Target, a GAK system XXXCH domain-containing protein from Oceanidesulfovibrio: MNFKQIKVLMDECFSGIEEKAKAGEMPALDDVNEFIRLVKRMSMFTRDEWADDFEDFNYMANQLHHAVNKGELGNAIQIVESLNEAQTYCHQSHRY

Starting nanobody binder, numbered sequentially along the chain: QVQLQESGGGLVQAGGSLRLSCAASGTRFRFFPRGWYRQAPGKERELVAGITSTGRTNYADSVKGRFTISRDNAKNTVYLQMNSLKPEDTAVYYCAVNKDVNNWNVDDVDYWGQGTQVTVSS

Structure prediction before any mutation:
């Protein structure tokens, strides 16, 4: 599986998480687990120029897992918002 | 290595205004919560204002309506506009990175700047 294919799967998974958060609902733990797996797989293709941005993105993904696992809805929603902002910035700043 | 650098401090008359800036070097922590804290001589360091990457704010009651925190994510910079300054606002002001959302506890701050002195004279 190449970088583009992993990114598509990651974006689809995140869209489901984001829909739950926007509706004020807790994202499903299984979806967050899948998201983290996909982020980790994508890290194997990241170039050095993206390493710092990716490290912060990965940290936020793990924070989301923690918030969901502890039932912290308010924190989970805010982390999803931050992940969306970071993803949008990375798409605008680091085009192929 | 991330460095946080405050600027904009100084001496100002009561009722005056100052604008503090905090630039983070590099690309790290651009989308984490940021805070301004202050420490007056002989007092504990305390939260002044915090802001999330999407602009949600938290203010100490003592500064509400007078201070405004803002951020520019593209520049990796946060600002504190301080209006209607009082002598009790005199302190060293520190910018900070808070990796955990909604946790403004001084003891849980992940990175501190060097601080900038604000002195408000009567």
């Amino acid at each position: 599986m190449n970088f583009k294919q992993i990114k598509v799967l990651m974006d689809e998974c995140f869209s489901g998480i984001e829909e739950k958060a926007k509706a004020g609902e807790m994202p499903a733990l299984d979806d967050v687990n899948e998201f983290i797996r996909l982020v980790k797989r994508m890290s194997m293709f990241t170039r050095d120029e993206w390493a710092d941005d990716f490290e912060d993105f990965n940290y936020m993904a793990n924070q989301l897992h923690h918030a969901v696992n502890k039932g912290e809805l308010g924190n989970a929603i805010q982390i999803v918002e931050s992940l969306n902002e970071a993803q949008t910035y990375c798409h605008q700043s680091h085009r192929y | 290595q991330v460095q946080l650098q405050e600027s904009g401090g100084g001496l100002v008359q009561a009722g005056g205004s100052l604008r503090l800036s905090c630039a983070a070097s590099g690309t790290r922590f651009r989308f984490f919560p940021r805070g301004w804290y202050r420490q007056a001589p002989g007092k504990e360091r305390e939260l002044v204002a915090g802001i999330t990457s999407t602009g949600r704010t938290n203010y100490a009651d003592s500064v509400k309506g007078r201070f405004t925190i803002s951020r520019d994510n593209a520049k990796n910079t946060v600002y504190l506009q301080m209006n209607s300054l009082k002598p009790e606002d005199t302190a060293v002001y520190y910018c900070a990175v808070n990796k955990d959302v909604n946790n403004w506890n001084v003891d849980d701050v992940d990175y501190w700047g060097q601080g900038t002195q604000v002195t408000v004279s009567s």

All structures and binding outcomes here are computational predictions, and none has been measured.

## Variant 1: Phe31 to Ala

In the starting parent sequence, Phe31 of the binder's CDR1 loop rests against target Met60, Glu85, Ala86 and Tyr89. What happens when it becomes Ala?

Prediction: Binding is expected to be far weaker, and the parent sequence is kept. The variant has no reliable modelled position on the target, probably because a methyl group cannot cover the surface that the ring does.

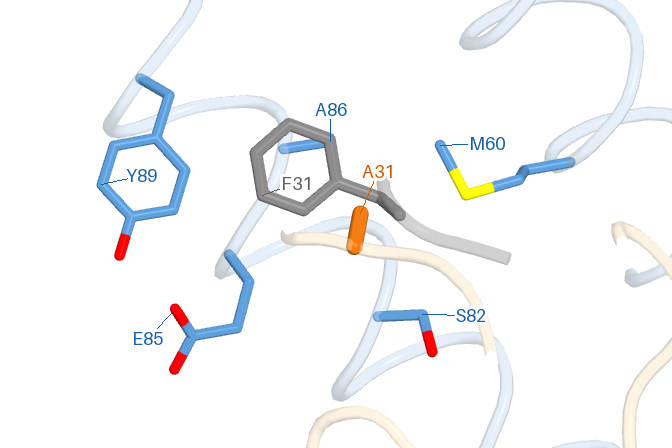
Phe31 to Ala, with the old side chain in gray, the new one in orange, and target Met60, Ser82, Glu85, Ala86 and Tyr89 in blue. In every panel, a dashed line is a polar contact in that particular model; the description keeps to bonds found in a majority of the models.

## Variant 2: Arg30 to Ser

Binder Arg30, in CDR1, lies against target Tyr89 and hydrogen-bonds to it. How does a small, polar Ser compare?

Prediction: The variant underperforms badly in silico and is dropped. Its placement is uncertain, but Ser may be too short to reach Tyr89, even though it can form hydrogen bonds.

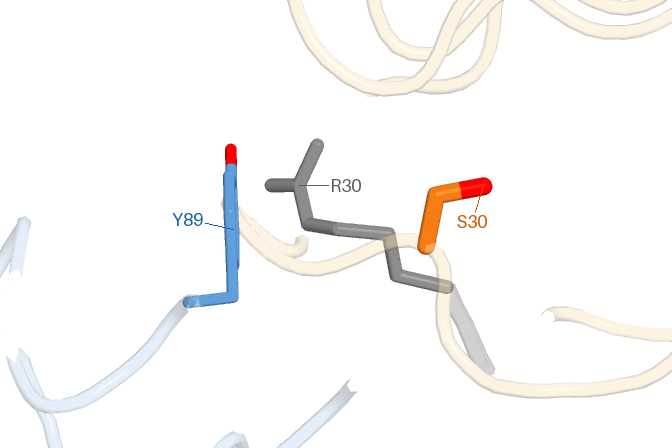
Arg30 to Ser, beside target Tyr89.

## Variant 3: Arg30 to Leu

What if binder Arg30, with its close contact and hydrogen bond to target Tyr89, becomes the hydrophobic Leu?

Prediction: This replacement is predicted to be very harmful, so Arg30 stays. No dependable binding geometry emerges. Together, Ser and Leu suggest that the site needs Arg's combination of reach and a flat, charged tip.

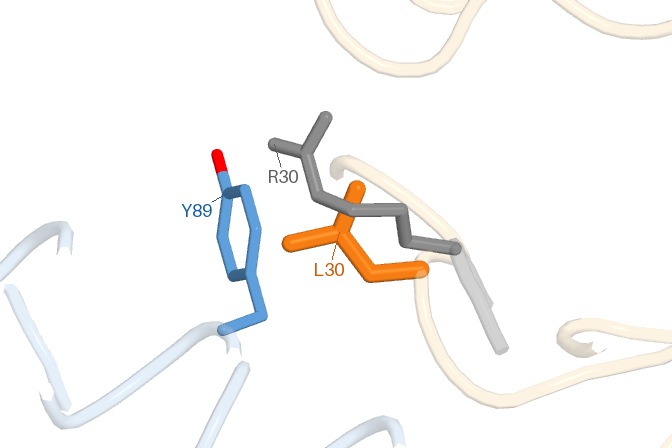
Arg30 to Leu, beside target Tyr89.

## Variant 4: Phe29 to Tyr

Binder Phe29, in CDR1, makes a backbone hydrogen bond to target Asp56. What does adding a hydroxyl, to give Tyr, do?

Prediction: Predicted binding is stronger, and this variant becomes the parent sequence. Tyr29 keeps the backbone bond. Elsewhere, binder Thr27 gains a hydrogen bond to target Asp52, while binder Phe31 loses contact with target Met60. The hydroxyl has no target partner of its own, so the benefit may come from a shift in the loop.

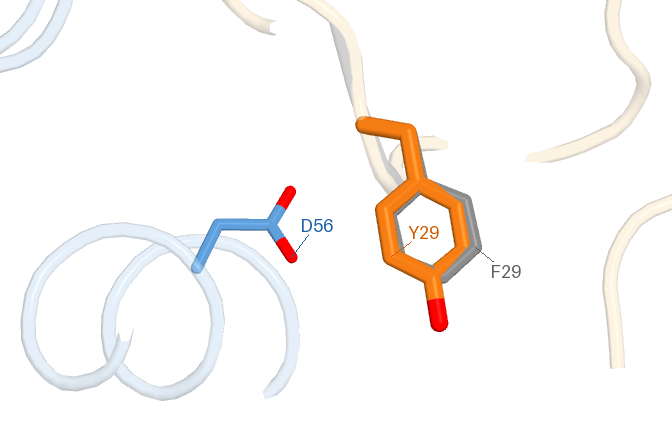
Phe29 to Tyr, beside target Asp56.

## Variant 5: Asn102 to Glu

In CDR3, binder Asn102 hydrogen-bonds to target Asn75 and Gln78. How does the longer, acidic Glu fare?

Prediction: Computed binding is much weaker, and Asn102 is retained. Glu touches Gln78 and still hydrogen-bonds to it, but the bond to Asn75 disappears. A short, neutral amide, able both to donate and to accept hydrogen bonds, probably bridges these two target amides better.

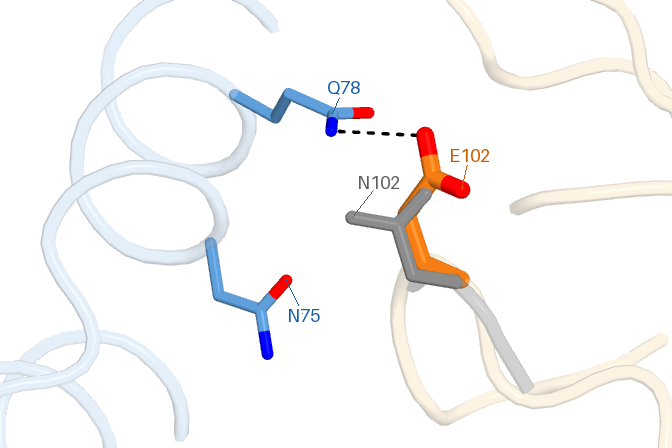
Asn102 to Glu, with target Asn75 and Gln78.

## Variant 6: Ser53 to Pro, Asn102 to Asp

Binder Ser53, in CDR2, hydrogen-bonds to target Ser82, as binder Asn102 does to target Asn75 and Gln78. What follows when they become Pro and Asp?

Prediction: The pair is predicted to be very harmful and is discarded. The complex cannot be modelled with confidence. Pro lacks Ser's hydroxyl and Asp lacks Asn's donor group, so either could be responsible.

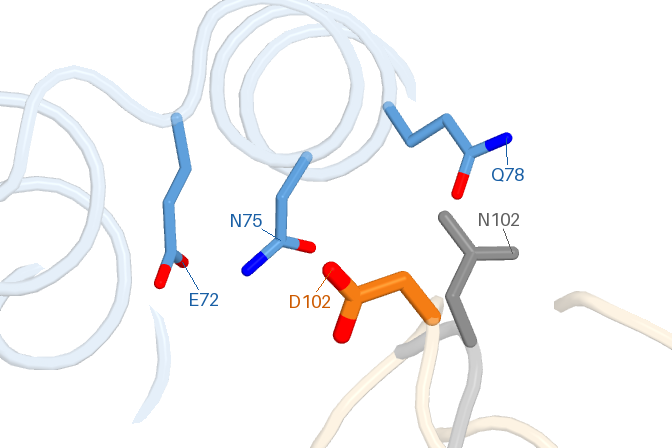
Asn102 to Asp, with target Glu72, Asn75 and Gln78.

## Variant 7: Tyr29 to Ile, Val101 to Leu

Binder Tyr29 has a backbone hydrogen bond to target Asp56, and Val101 in CDR3 sits against target Asn75 and Ile79. How do Ile and Leu perform in their places?

Prediction: They greatly underperform in silico, and neither is kept. No clear binding arrangement is found. Ile may alter the shape of CDR1, or Leu may crowd the target helix, but the effects cannot be separated.

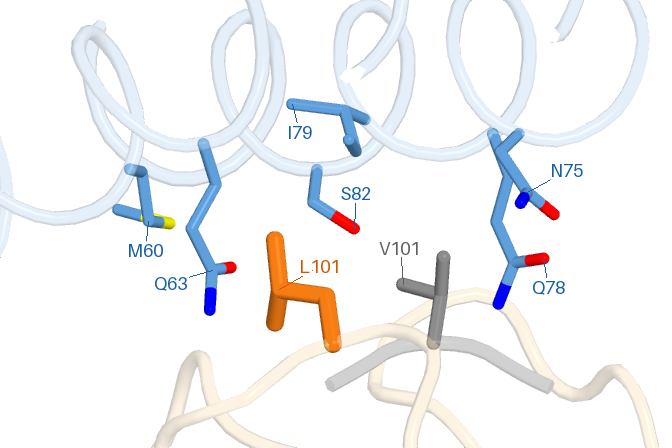
Val101 to Leu, with target Met60, Gln63, Asn75, Gln78, Ile79 and Ser82.

## Variant 8: Arg30 to Gly, Val101 to Pro

Binder Arg30 leans on target Tyr89, and binder Val101 on target Asn75 and Ile79. What is the effect of a flexible Gly and a rigid Pro?

Prediction: Predicted binding is far weaker, leaving the parent sequence unchanged. The new contacts are uncertain. Losing Arg30 could be enough, as its single replacements suggest, though Pro may also distort CDR3.

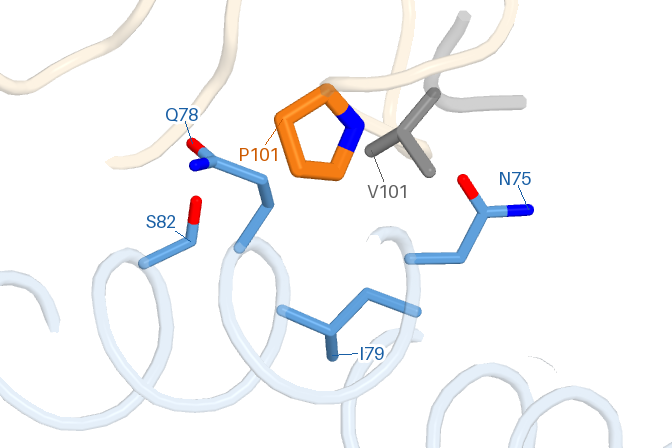
Val101 to Pro, with target Asn75, Gln78, Ile79 and Ser82.

## Variant 9: Phe31 to Asn, Lys99 to Asn

Binder Phe31 touches target Glu85, Ala86 and Tyr89. Lys99, in CDR3, lies along target Tyr59 and has a backbone hydrogen bond to target Gln63. What if both become Asn?

Prediction: The combination is predicted to be highly harmful and is set aside. The binder finds no convincing position. A short, polar Asn plausibly supplies too little nonpolar surface at one or both sites.

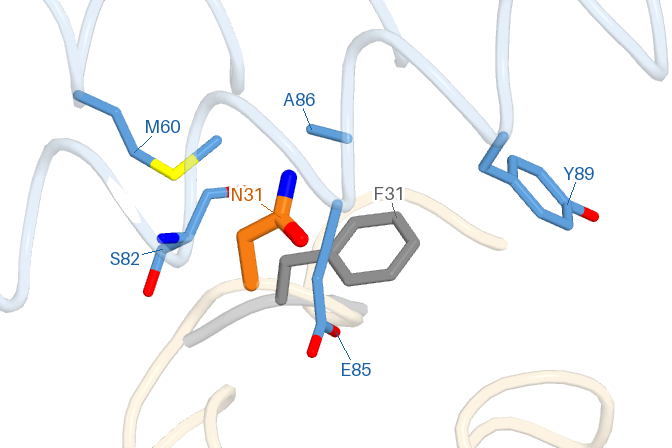
Phe31 to Asn, overlaid on the parent's pose, with target Met60, Ser82, Glu85, Ala86 and Tyr89.

## Variant 10: Ser53 to Lys

Binder Ser53 hydrogen-bonds to target Ser82. How does a long, positively charged Lys behave here?

Prediction: Lys underperforms by a wide margin in silico and is not adopted. There are no trustworthy contacts to explain why. Losing the Ser82 bond without a compensating contact is one possibility; nearby target Glu85 does not guarantee a useful salt bridge.

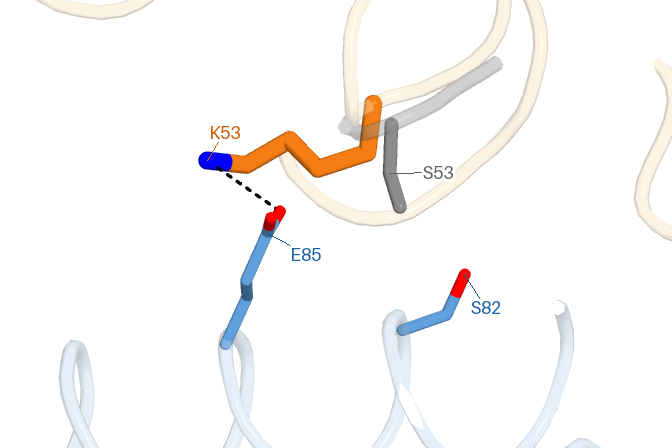
Ser53 to Lys, with target Ser82 and Glu85.

## Variant 11: Phe32 to Ser

Binder Phe32, in CDR1, nestles against target Asp56, Tyr59 and Met60. What does replacing it with Ser do?

Prediction: Modelled binding is much weaker, so Phe32 remains. The variant has no well-defined bound position. Ser probably leaves a gap where the ring covers neighbouring turns of the target helix.

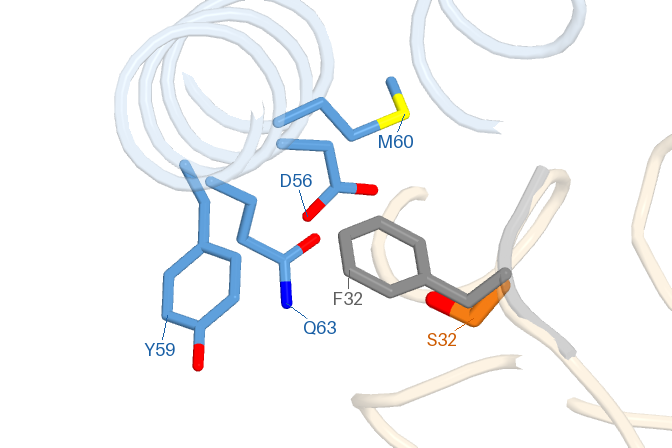
Phe32 to Ser, overlaid on the parent's pose, with target Asp56, Tyr59, Met60 and Gln63.

## Variant 12: Phe32 to Tyr, Thr52 to Ile

Binder Phe32 contacts target Asp56, Tyr59 and Met60, while Thr52 in CDR2 only grazes target Gln78. How do Tyr and Ile compare?

Prediction: Together they are predicted to be very harmful, and both are dropped. The binding geometry is unresolved. Tyr's hydroxyl may be hard to accommodate in a snug site, although Ile could also disturb CDR2.

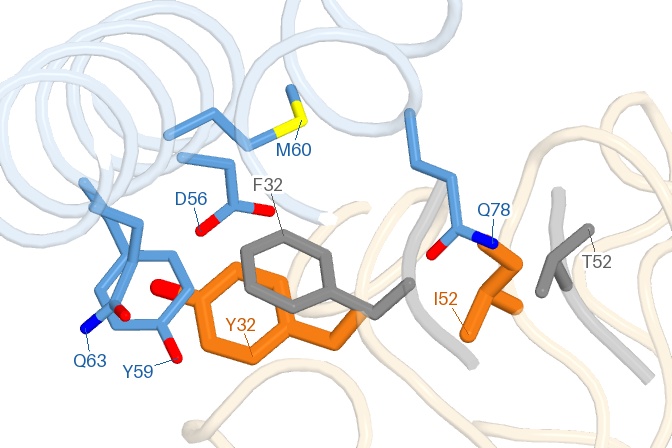
Phe32 to Tyr and Thr52 to Ile, with target Asp56, Tyr59, Met60, Gln63 and Gln78.

## Variant 13: Ser53 to Pro, Lys99 to Phe

Binder Ser53 hydrogen-bonds to target Ser82, and binder Lys99 contacts target Tyr59 and Gln63. What happens with Pro and Phe at these positions?

Prediction: Far weaker binding is predicted, and the parent sequence stands. No reliable complex emerges. Both variants containing Pro53 fare poorly, which hints at backbone strain in CDR2, but neither tests it alone.

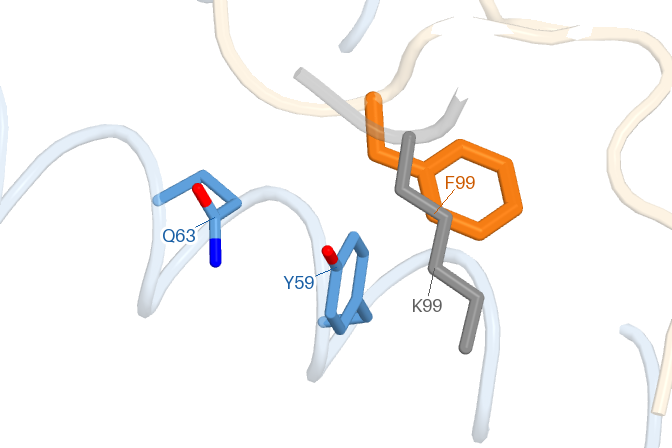
Lys99 to Phe, with target Tyr59 and Gln63.

## Variant 14: Phe32 to Trp, Lys99 to Pro

Binder Phe32 meets target Asp56, Tyr59 and Met60, while binder Lys99 touches Tyr59 and has a backbone bond to target Gln63. What do Trp and Pro bring?

Prediction: This variant severely underperforms in silico and is discarded. Its placement is unclear. Trp may be too bulky, and Pro restricts the backbone while removing Lys's long side chain.

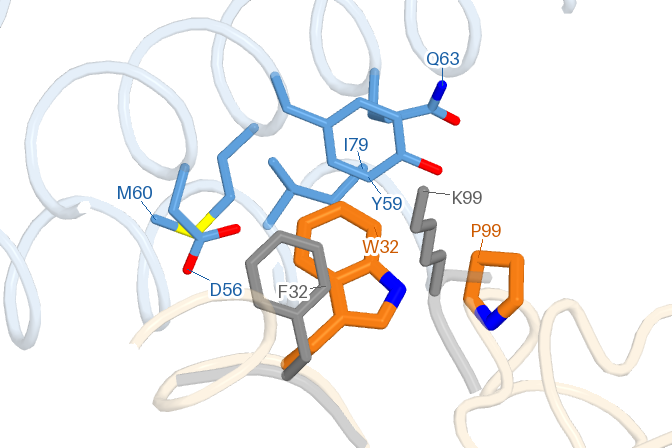
Phe32 to Trp and Lys99 to Pro, with target Asp56, Tyr59, Met60, Gln63 and Ile79.

## Variant 15: Arg30 to Asp, Ser53 to Asp

Binder Arg30 rests on target Tyr89, and binder Ser53 hydrogen-bonds to target Ser82. What if each becomes Asp?

Prediction: Expected binding is much weaker, so neither replacement is kept. The binder cannot be placed securely. Repulsion from this acidic target surface is plausible, though losing Arg30 might alone account for the result.

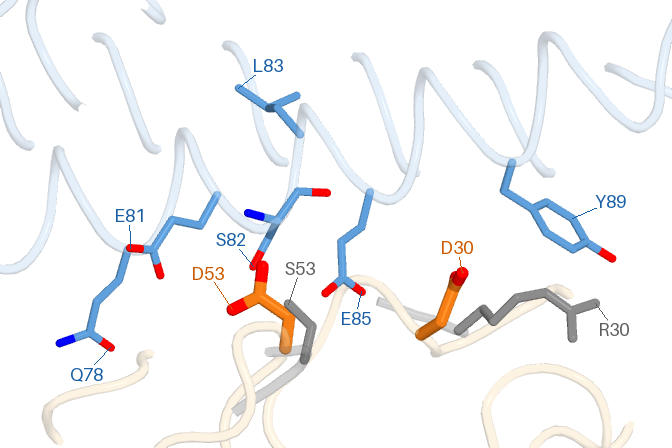
Ser53 to Asp and Arg30 to Asp, overlaid on the parent's pose, with target Gln78, Glu81, Ser82, Leu83, Glu85 and Tyr89.

## Variant 16: Arg28 to Ile

Binder Arg28, in CDR1, lies against target Asp52 and Asp56, forming a salt bridge with the latter. How does a branched, nonpolar Ile fare?

Prediction: Ile is predicted to be very harmful, and Arg28 stays. The model settles on no dependable arrangement, probably because Ile offers these acidic residues neither a positive charge nor a side-chain hydrogen bond.

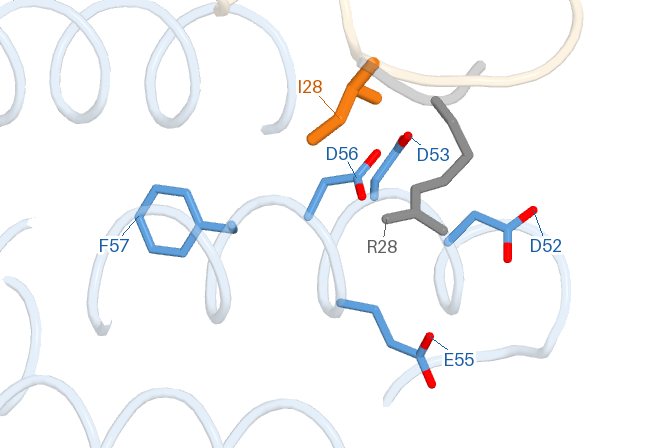
Arg28 to Ile, with target Asp52, Asp53, Glu55, Asp56 and Phe57.

## Variant 17: Ser53 to Tyr, Arg56 to Tyr

In CDR2, binder Ser53 hydrogen-bonds to target Ser82, while binder Arg56 touches target Gln78 and forms a salt bridge with target Glu81. What if both become Tyr?

Prediction: The variant outperforms in silico and becomes the parent sequence, with Tyr29 retained. Tyr53 trades the Ser82 bond for contact with target Glu85. Tyr56 lies against Gln78 and Glu81, with a hydrogen bond to Glu81 in place of the salt bridge.

Elsewhere, binder Thr27 and Phe31 gain close contact with target Asp52 and Met60, respectively, and binder Asp100 gains a hydrogen bond to target Tyr59. Phe31 loses contact with Glu85, and binder Thr54 and Asn73 lose their respective hydrogen bonds to Glu81 and Glu85. Broad rings covering the helix may outweigh these losses, but neither replacement can be credited alone.

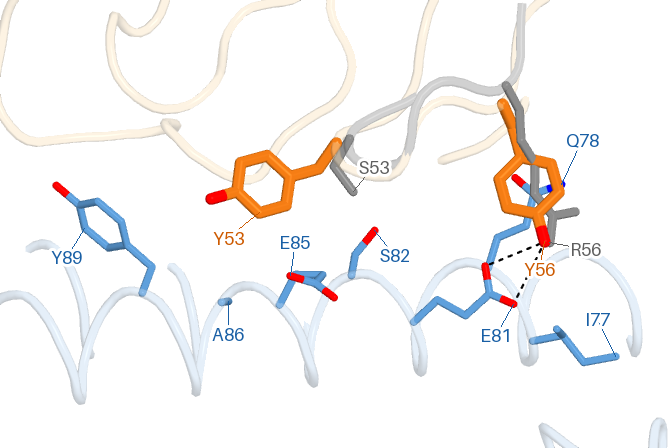
Arg56 to Tyr and Ser53 to Tyr, with target Ile77, Gln78, Glu81, Ser82, Glu85, Ala86 and Tyr89.

## Variant 18: Phe31 to Asn, Tyr56 to Trp

Binder Phe31 now touches target Met60, Ala86 and Tyr89. Binder Tyr56 covers target Gln78 and Glu81, hydrogen-bonding to the latter. How do Asn and Trp compare?

Prediction: Predicted binding is far weaker, and the variant is dropped. Asn31 keeps Met60 and Ala86 but loses Tyr89, and Trp56 keeps only Gln78. Binder Thr54 also loses contact with target Glu85, and binder Asn102 its hydrogen bond to Gln78. Losing the ring at 31 probably contributes, as with Ala, though Trp may share the blame.

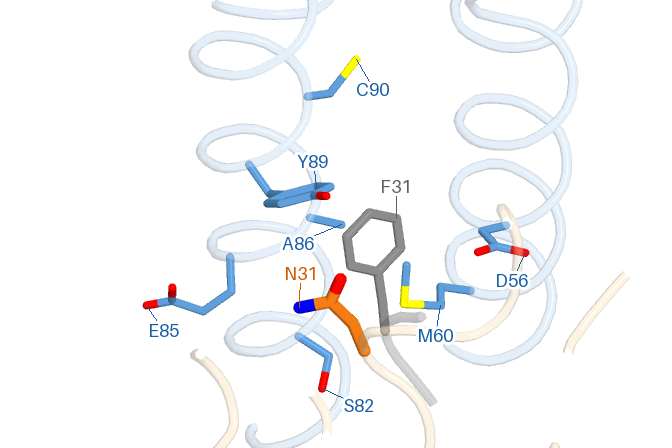
Phe31 to Asn, with target Asp56, Met60, Ser82, Glu85, Ala86, Tyr89 and Cys90.

## Variant 19: Arg28 to Pro

Binder Arg28 contacts target Asp52, Glu55 and Asp56, with a salt bridge to Asp56. What does Pro do here?

Prediction: The replacement is predicted to be harmful and is not kept. Pro28 makes no consistent target contact, and binder Tyr29 loses its backbone bond to Asp56. Binder Arg30 gains a salt bridge to target Asp53, binder Phe31 also meets Asp53, and binder Tyr53 reaches target Ala86. These gains apparently do not make up for the lost hold on Asp56.

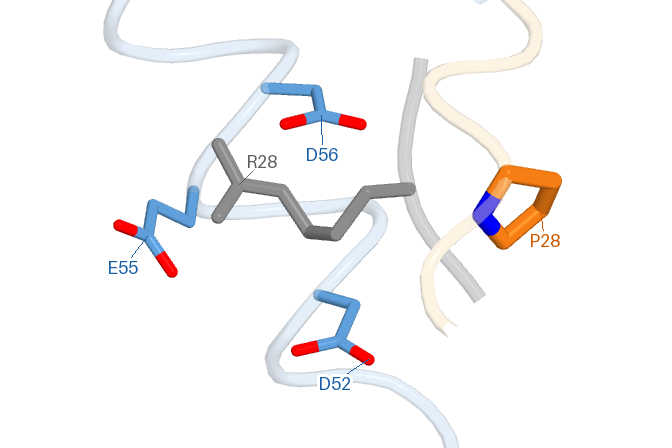
Arg28 to Pro, with target Asp52, Glu55 and Asp56.

## The resulting design

Variant 17 is the best overall and outperforms the starting nanobody in silico, with a confidently modelled interface. It carries Phe29 to Tyr, Ser53 to Tyr and Arg56 to Tyr.

Final sequence: QVQLQESGGGLVQAGGSLRLSCAASGTRYRFFPRGWYRQAPGKERELVAGITYTGYTNYADSVKGRFTISRDNAKNTVYLQMNSLKPEDTAVYYCAVNKDVNNWNVDDVDYWGQGTQVTVSS

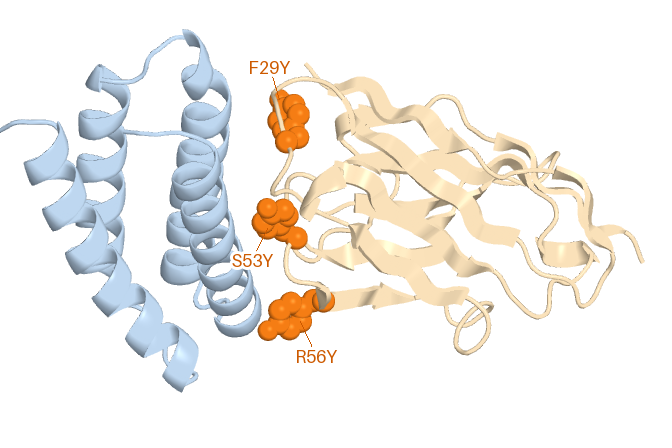
The final complex, with the target in pale blue, the binder in pale orange and the side chains that differ from the start as orange spheres.

## What this target wants from a binder

The predictions favor a binder that covers these acidic helices with aromatic rings and well-placed polar groups. In CDR1, they favor Arg28 for a salt bridge to target Asp56, Arg30 against target Tyr89, and Phe31 and Phe32 over target Tyr59, Met60, Ala86 and Tyr89. Single replacements support each of these, as well as Tyr over Phe at 29.

In CDR2, the predictions favor Tyr53 and Tyr56 as a pair, against target Gln78, Glu81 and Glu85. In CDR3, they favor the neutral amide of Asn102 between target Asn75 and Gln78. Binder Lys99 against target Tyr59 and binder Val101 against target Ile79 also seem worth keeping, though neither is replaced alone.

The changes to avoid are shrinking the rings at 31 and 32, removing Arg28 or Arg30, placing Lys at 53 and making 102 acidic. Every variant that adds Pro to a binding loop also has weaker predicted binding, although only Pro28 is tested by itself.